User: The target is a DUF1883 domain-containing protein.

Target sequence: MSVIRTRLKLFGGDTVVVHCSEKCNIHLMCETQPHNGQMTVGFGEILGVSDTDTAYLGVPYSGFWSVIIDAKSDSPEHSVRYLPA

Starting binder: GEIEIDEDGNTVVIETSEYIDLKGNTYTIIEELIISPDGNPIAFVVTVTDSNGNVDFDAETEFTAKTSVKAIAYIEEDENGNLEYIFKFKISAQ

In silico complex, binder last:
């Protein structure tokens, strides 16, 4: 089981495409206001697709976003493609 | 590639490459694989700059398990000449 996080500066209207070699849970999470010095999932948009090998994630507004890939196996292959608007 | 040691004792493996788009514009791609003193990959950092030195794109991928990592970053163009930034990973837990 593997969890991979990719942090990106994204702009509203951008697209992120994730492809995995296996079915994964894939999320795009907005960075929140600081809480006790930790980065947390905030009250902003959380976009996600469960149990999928491909996700097309539209970025609703500008900010720092994390792409979270939660793979079941110990040996995932994946790609992240950033498509600026 | 270059190898550096950062202030925390991590090994930083640096690869620099270029992409030339169909119009002849040049982009520099800098890949950094960050390896802890224990020999574990902990992060992969990508920076893409244009010929003027402006940062077009950057990203940081963090690894949370003891792993073996192969990672590559590159640029593709779509049929309209728009740039797309691709990161590919093969990750193996040990």
């Amino acid at each position: 089981m593997s969890v991979i996080r990719t942090r990106l500066k994204l702009f509203g209207g951008d697209t992120v495409v994730v492809h995995c070699s296996e079915k994964c849970n894939i999320h795009l999470m907005c960075e929140t206001q600081p809480h006790n010095g930790q980065m947390t999932v905030g009250f902003g948009e959380i976009l996600g697709v469960s149990d999928t090998d491909t996700a097309y994630l539209g970025v609703p507004y500008s900010g720092f976003w994390s792409v979270i890939i939660d793979a079941k196996s110990d040996s995932p292959e994946h790609s992240v493609r950033y498509l600026p608007a | 590639g270059e190898i550096e040691i950062d202030e925390d004792g991590n090994t930083v493996v640096i690869e620099t490459s270029e992409y030339i788009d169909l119009k002849g514009n040049t982009y520099t791609i800098i890949e950094e694989l960050i390896i802890s003193p224990d020999g574990n990959p902990i992060a992969f950092v990508v920076t893409v700059t244009d010929s003027n030195g402006n940062v077009d794109f950057d990203a940081e991928t963090e690894f949370t398990a003891k792993t073996s990592v192969k990672a590559i970053a590159y640029i593709e163009e779509d049929e309209n000449g728009n740039l797309e930034y691709i990161f590919k990973f093969k990750i193996s837990a040990q």

Expert: All structures and outcomes here come from comparing computed predictions, and none is measured.

User: Binder F87, in strand 7, rests against target L8 and V80 and pairs its backbone with V80. Is F87->Y predicted to improve on the start?

Expert: No, it is a large step backward, with no reliable bound pose. The added hydroxyl may be hard to bury among these nonpolar side chains.

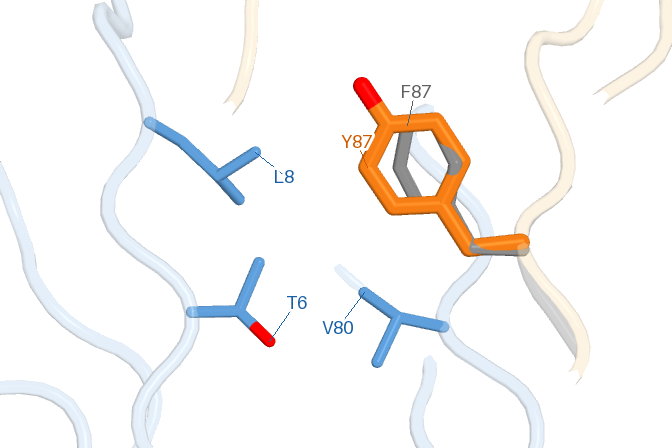
F87->Y, with the old side chain gray, the new one orange, and target T6, L8 and V80 blue. The close-ups each come from a single predicted structure, whose polar contacts are dashed; a bond that most other predictions lack is treated as absent in the text.

User: Binder E60, in strand 5, forms a backbone hydrogen bond with target R7. Suppose E60->P is introduced. What happens to binding?

Expert: It is predicted to weaken sharply, and the binder's placement becomes uncertain. Proline lacks a backbone NH and suits strands poorly, so it probably disrupts the pairing.

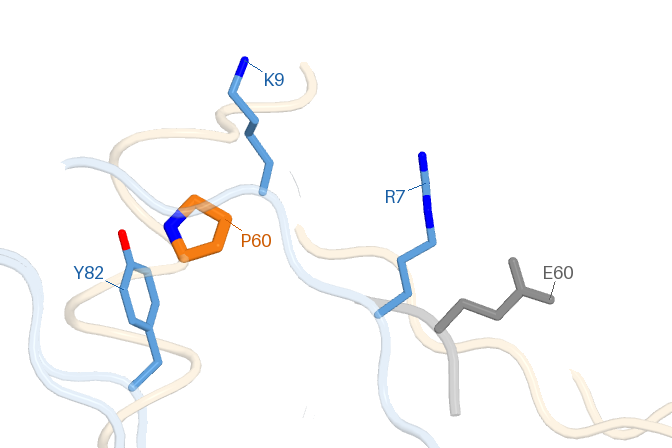
E60->P laid onto the earlier design's pose, with target R7, K9 and Y82.

User: Binder K90, in strand 7, lies against target E77 and forms a salt bridge with it. Is K90->N expected to raise or lower affinity?

Expert: It is expected to lower it. Asparagine still touches E77 but cannot form the salt bridge, which may matter in the starting design.

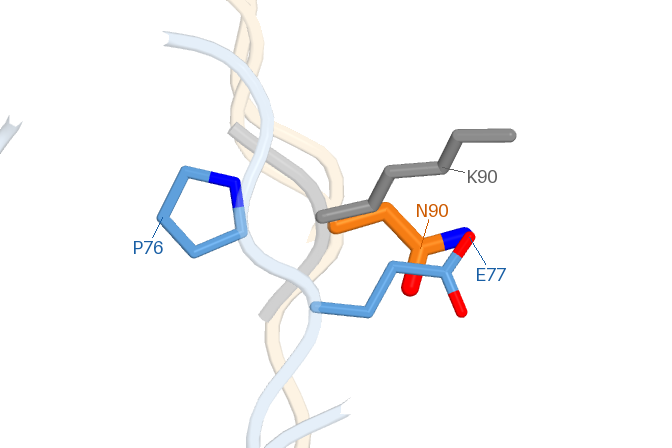
K90->N beside target P76 and E77.

User: Binder L83, in strand 7, only grazes target Y82 and P84. Does L83->V impair binding?

Expert: Yes, predicted binding is impaired, and no dependable pose emerges. Such slight contacts do not explain this; the leucine may support the binder's own fold.

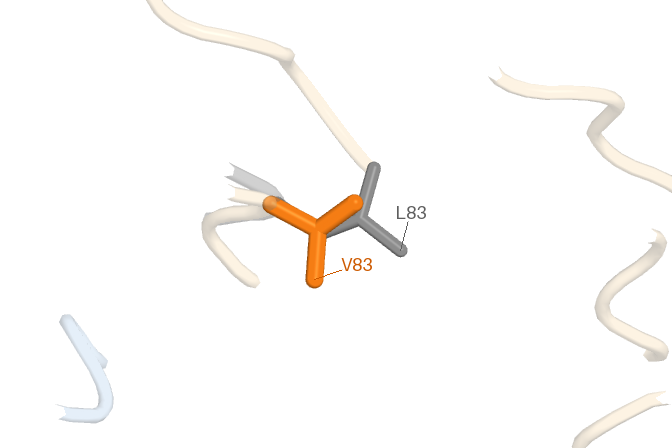
L83->V, with no target residue close enough to draw.

User: Binder T61, in strand 5, touches target T6 and hydrogen-bonds to it. Is the T61->L variant predicted to be an improvement?

Expert: No, it fares far worse and cannot be placed with confidence. Leucine removes the hydrogen-bonding hydroxyl and adds bulk, and either could be responsible.

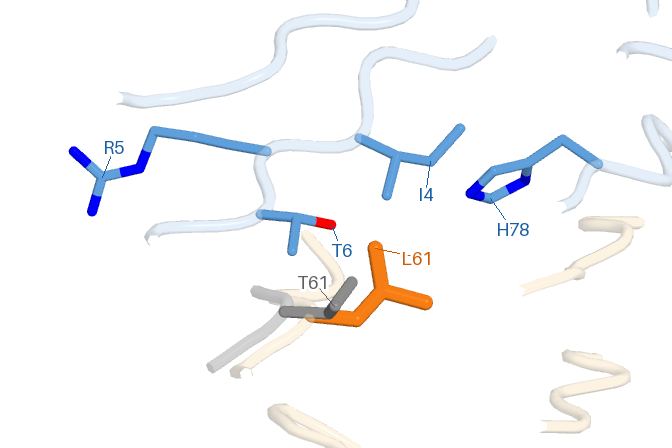
T61->L overlaid on the earlier design's pose, with target I4, R5, T6 and H78.

User: Binder A93, in a loop, contacts target D74 and shares a backbone hydrogen bond with it. What would A93->P do to binding?

Expert: Binding is predicted to improve, and this variant becomes the working design. Proline stays against D74 but loses the hydrogen bond, so the contacts do not explain the gain. A change in the loop's preferred shape is one possibility.

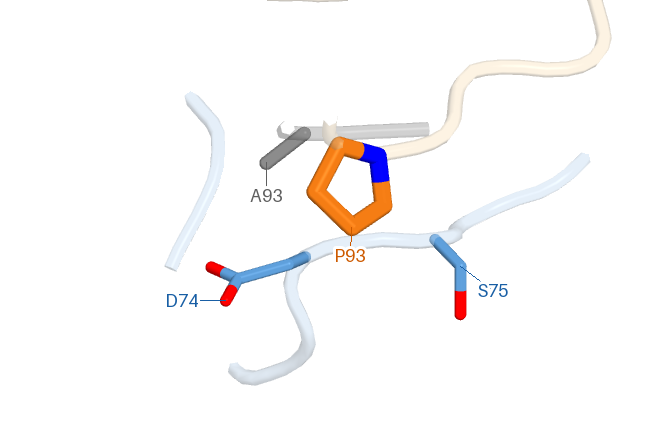
A93->P near target D74 and S75.

User: Binder F89, in strand 7, leans on target H78 and pairs with its backbone. Is adding F89->I expected to enhance or reduce affinity?

Expert: It is expected to enhance it greatly, so the working design now carries A93->P + F89->I. Isoleucine keeps both interactions with H78. Nearby, binder F87 shifts from target L8 to T6, binder T61 keeps only its hydrogen bond to T6, and binder K90 loses its salt bridge to target E77. A compact, strand-favoring side chain may let the two proteins settle together better than an aromatic ring does.

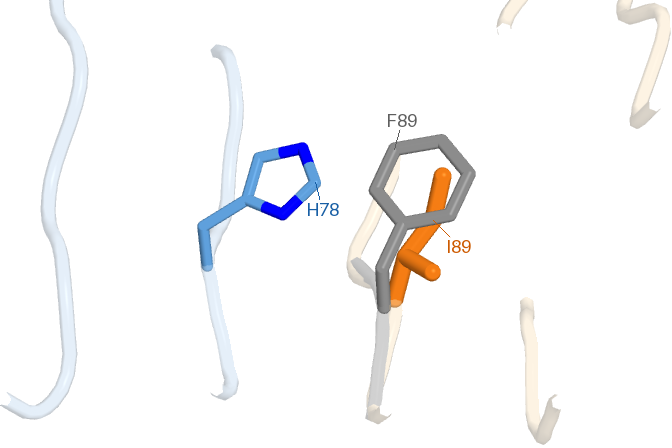
F89->I beside target H78.

User: Binder K88, in strand 7, now touches target E77 and S79. Does K88->H impair binding?

Expert: No, predicted binding is about the same, and the edit is not kept. Histidine retains both contacts and adds a hydrogen bond to E77, which may do little more than replace one with water.

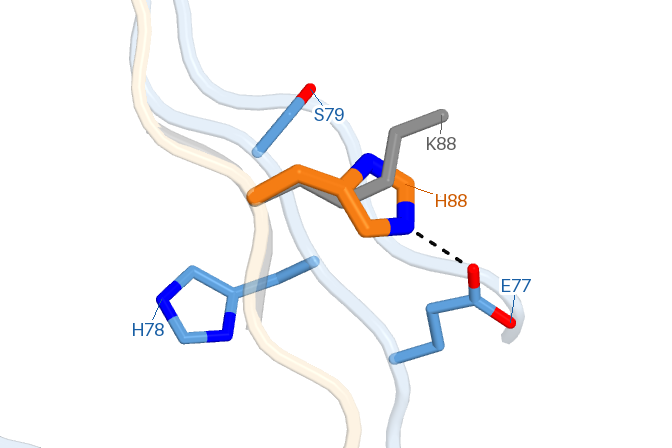
K88->H with target E77, H78 and S79.

User: Binder K90 now touches target E77 and hydrogen-bonds to the backbone of target S75. Is K90->T predicted to beat the working design?

Expert: No, they are roughly equal, so lysine stays. Threonine only brushes target P76 and E77. With the salt bridge already gone, this side chain probably has less to lose than it does in the starting design.

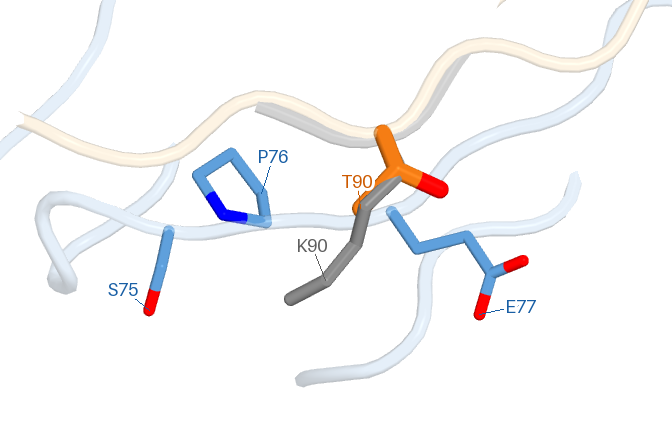
K90->T with target S75, P76 and E77.

User: Binder E84, in strand 7, lies against target R81 and L83 and forms a salt bridge with R81. Suppose E84->D is introduced. How does binding respond?

Expert: It is predicted to weaken greatly. Aspartate keeps all those interactions, and binder P93 gains a contact with target S75, so the contacts leave the loss unexplained. The shorter side chain may reach R81 with poorer geometry.

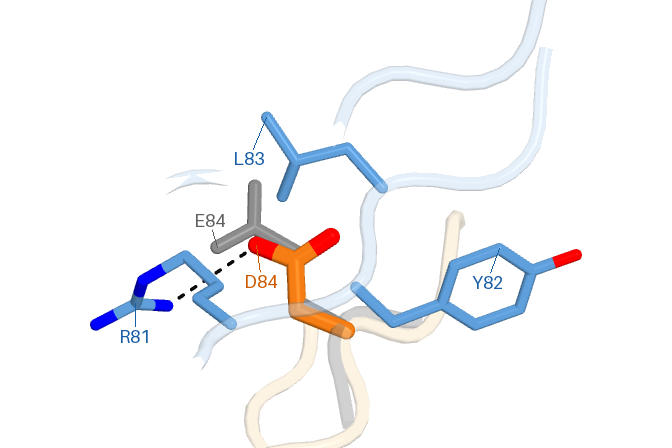
E84->D with target R81, Y82 and L83.

User: Binder A59, in strand 5, sits against target L8. Is A59->S expected to raise or lower affinity?

Expert: Neither is expected, and alanine stays. Serine still meets L8, while binder I91 picks up a contact with target P76. Serine is probably small enough to fit the same space.

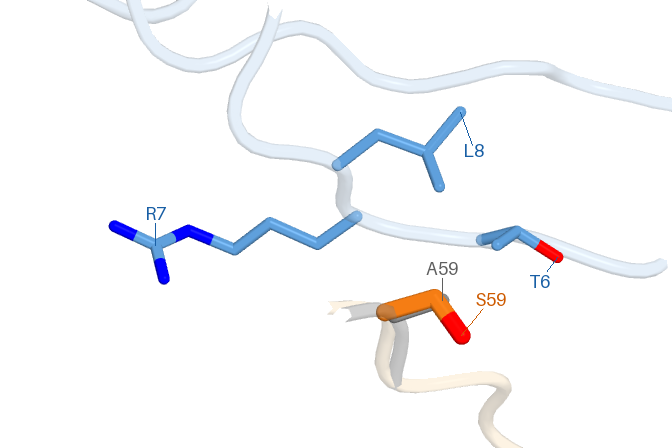
A59->S near target T6, R7 and L8.

User: Binder P93 rests on target D74. Does P93->R impair binding?

Expert: No, modelled binding is left about as it is, and proline stays. Arginine touches target S2 and D74, restores the backbone bond to D74 and hydrogen-bonds to the backbone of target M1. Binder I91 also gains contact with target P76. These additions may just offset the cost of ordering a more flexible residue.

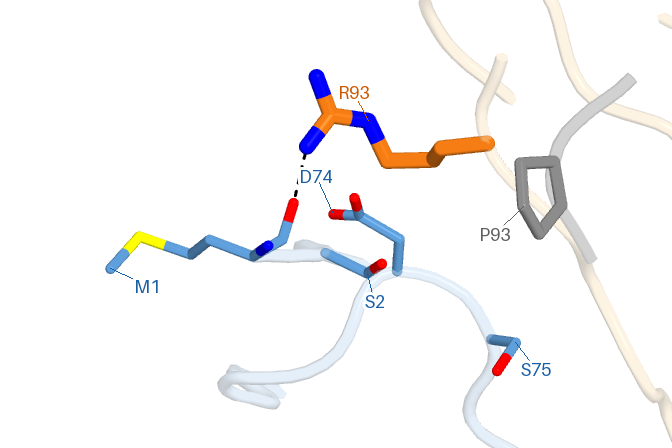
P93->R with target M1, S2, D74 and S75.

User: Back at binder K88, which touches target E77 and S79, is K88->Q predicted to be an improvement?

Expert: No, it is roughly equal and is not carried forward. Like histidine, glutamine keeps both contacts and adds a hydrogen bond to E77. A positive charge seems unnecessary here.

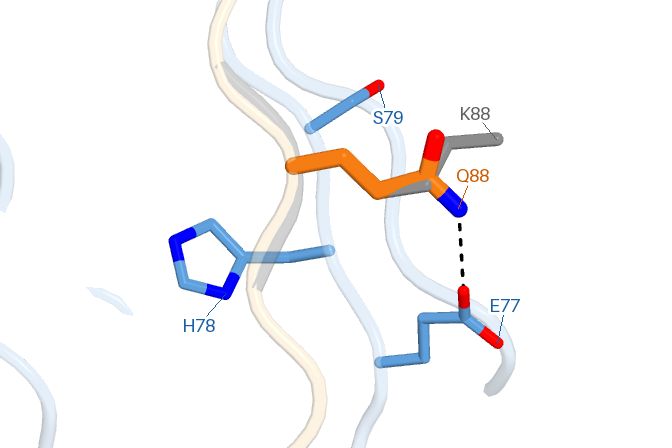
K88->Q beside target E77, H78 and S79.

User: Binder I86, in strand 7, presses against target R81. What would happen to binding with I86->A?

Expert: It is predicted to become much weaker. Alanine still touches R81, but binder E84 no longer packs against that arginine. Isoleucine's bulk may hold R81 in position, and its branching may also steady the binder's strand.

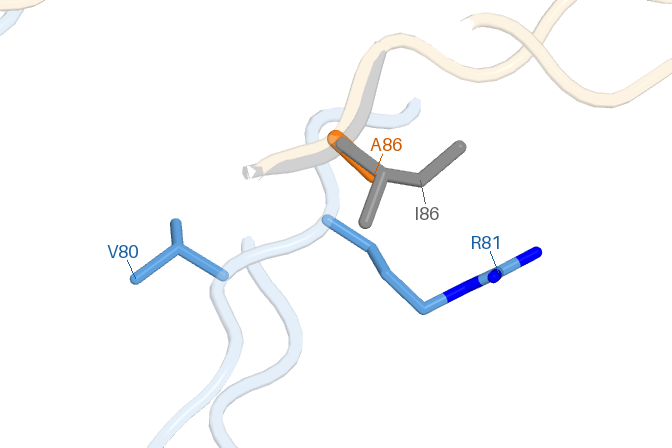
I86->A beside target V80 and R81.

User: Binder Y85, in strand 7, lies against target Y82 and P84 and pairs its backbone with Y82. Is Y85->D expected to enhance or reduce affinity?

Expert: It is expected to reduce it severely, leaving no trustworthy pose. A short, charged side chain probably cannot replace the ring's broad contact with these two residues, and aspartate is also a poor strand former.

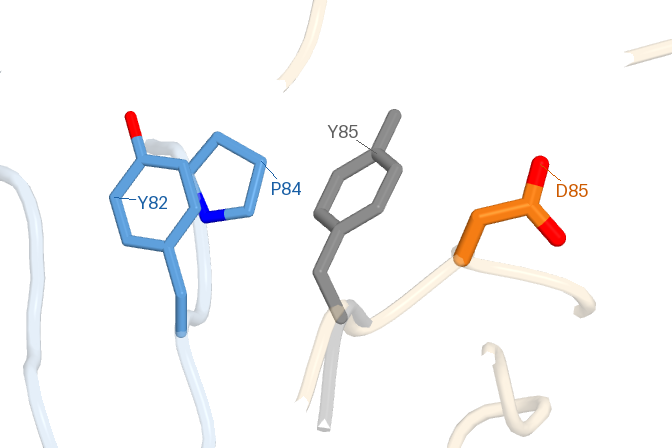
Y85->D laid onto the earlier design's pose, with target Y82 and P84.

User: Binder K90 still contacts target E77 and the backbone of target S75. Does K90->E impair binding?

Expert: No, predicted binding barely changes, and the working design stands. Glutamate touches E77 even though this brings two negative charges close. Together with the threonine result, that suggests charge matters little here in the working design.

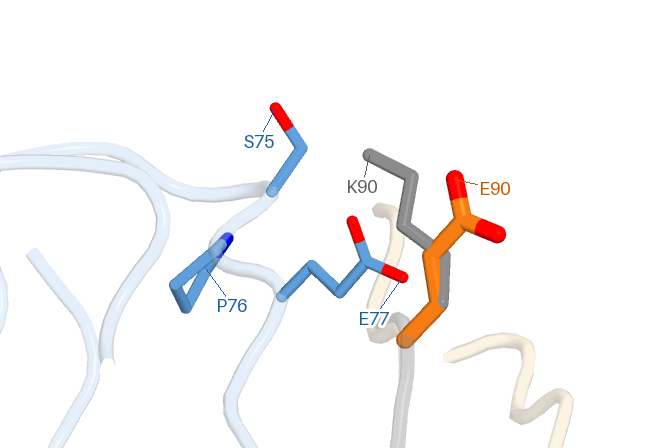
K90->E near target S75, P76 and E77.

User: Binder T61 retains its hydrogen bond to target T6. Is T61->F predicted to improve on the working design?

Expert: No, it is a major setback, with no convincing bound arrangement. As with leucine, a larger nonpolar group replaces the hydroxyl, suggesting that this site needs a small side chain, a hydrogen bond or both.

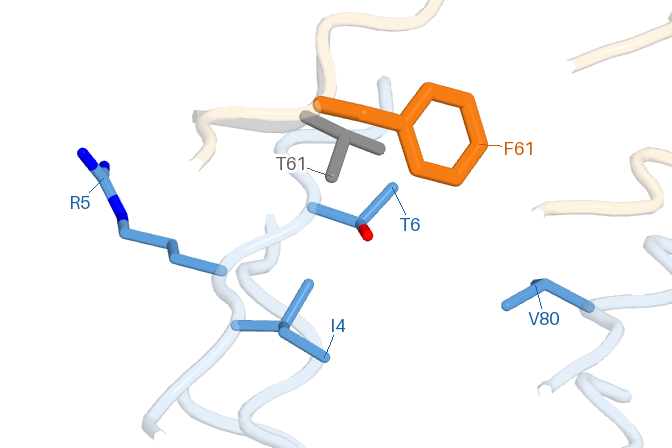
T61->F with target I4, R5, T6 and V80.

User: Binder I89 touches target H78 and pairs with its backbone. Suppose I89->Y is introduced. What happens to binding?

Expert: It is predicted to weaken. Tyrosine keeps the backbone bond, but its side chain meets target I4 instead of H78. Binder I91 loses contact with I4, binder T61 and T64 reach target I4 and V3 respectively, and binder F87 returns from target T6 to L8. That last contact echoes the start, again suggesting that a ring at binder position 89 forces a poorer fit.

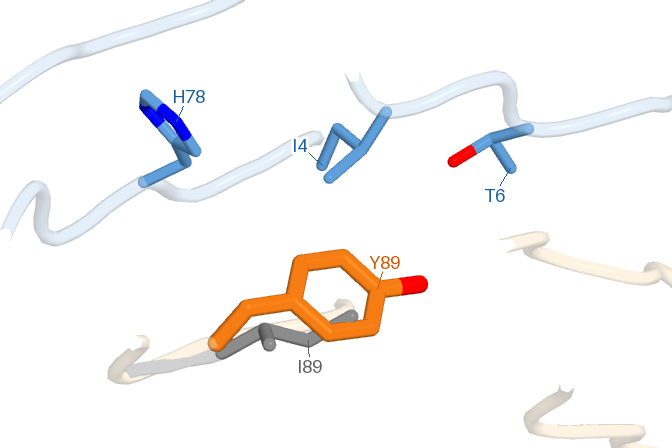
I89->Y with target I4, T6 and H78.

User: Binder E62, in strand 5, makes both a backbone hydrogen bond and a salt bridge with target R5. Is E62->V expected to raise or lower affinity?

Expert: It is expected to lower it. Valine preserves the backbone bond but loses the salt bridge, so the charge pairing probably contributes beyond the strand pairing alone.

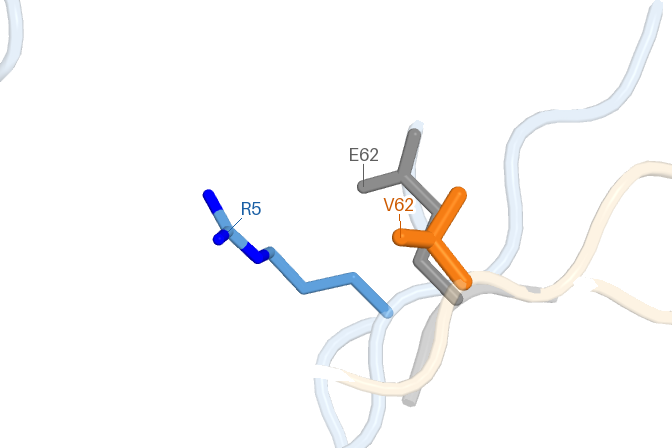
E62->V beside target R5.

User: Which variant is best overall?

Expert: The working design with A93->P + F89->I is predicted to bind far better than the start, and its interface is modelled with confidence.

Final binder: GEIEIDEDGNTVVIETSEYIDLKGNTYTIIEELIISPDGNPIAFVVTVTDSNGNVDFDAETEFTAKTSVKAIAYIEEDENGNLEYIFKIKISPQ

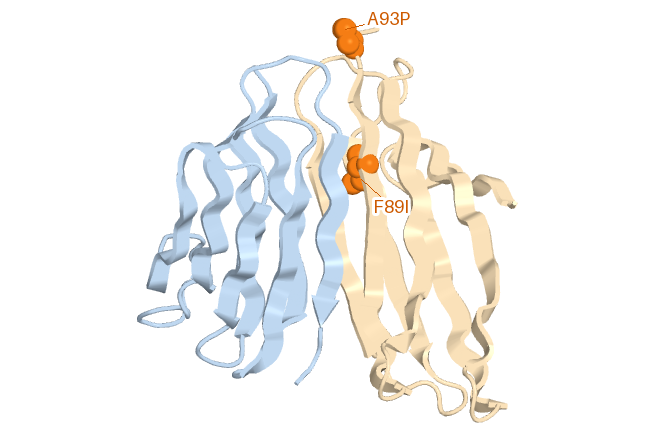
The whole final complex, with the target pale blue, the binder pale orange and the side chains that differ from the start as orange spheres.

User: What does this target want from a binder?

Expert: The predictions favor two stretches of backbone pairing: binder strand 5 along target R5 and R7, and binder strand 7 along target P76 to Y82.

On strand 5, they favor a small, hydrogen-bonding threonine at 61 facing target T6 and an acidic residue at 62 facing target R5. On strand 7, they favor the longer acid, glutamate, at 84 and a bulky isoleucine at 86, both against target R81. They also favor tyrosine's ring at 85 against target Y82 and P84, a nonpolar ring at 87 against target V80, and isoleucine over an aromatic at 89 against target H78.

In the binder's loop, proline at 93 is preferred to alanine, and arginine does about as well as proline. Binder position 59 accepts serine, while 88 and 90 accept several polar residues in the final design.

The predictions argue against proline at binder position 60, large nonpolar groups at 61, losing the charge at 62, a hydroxyl on the ring at 87, and shorter side chains from 83 through 86.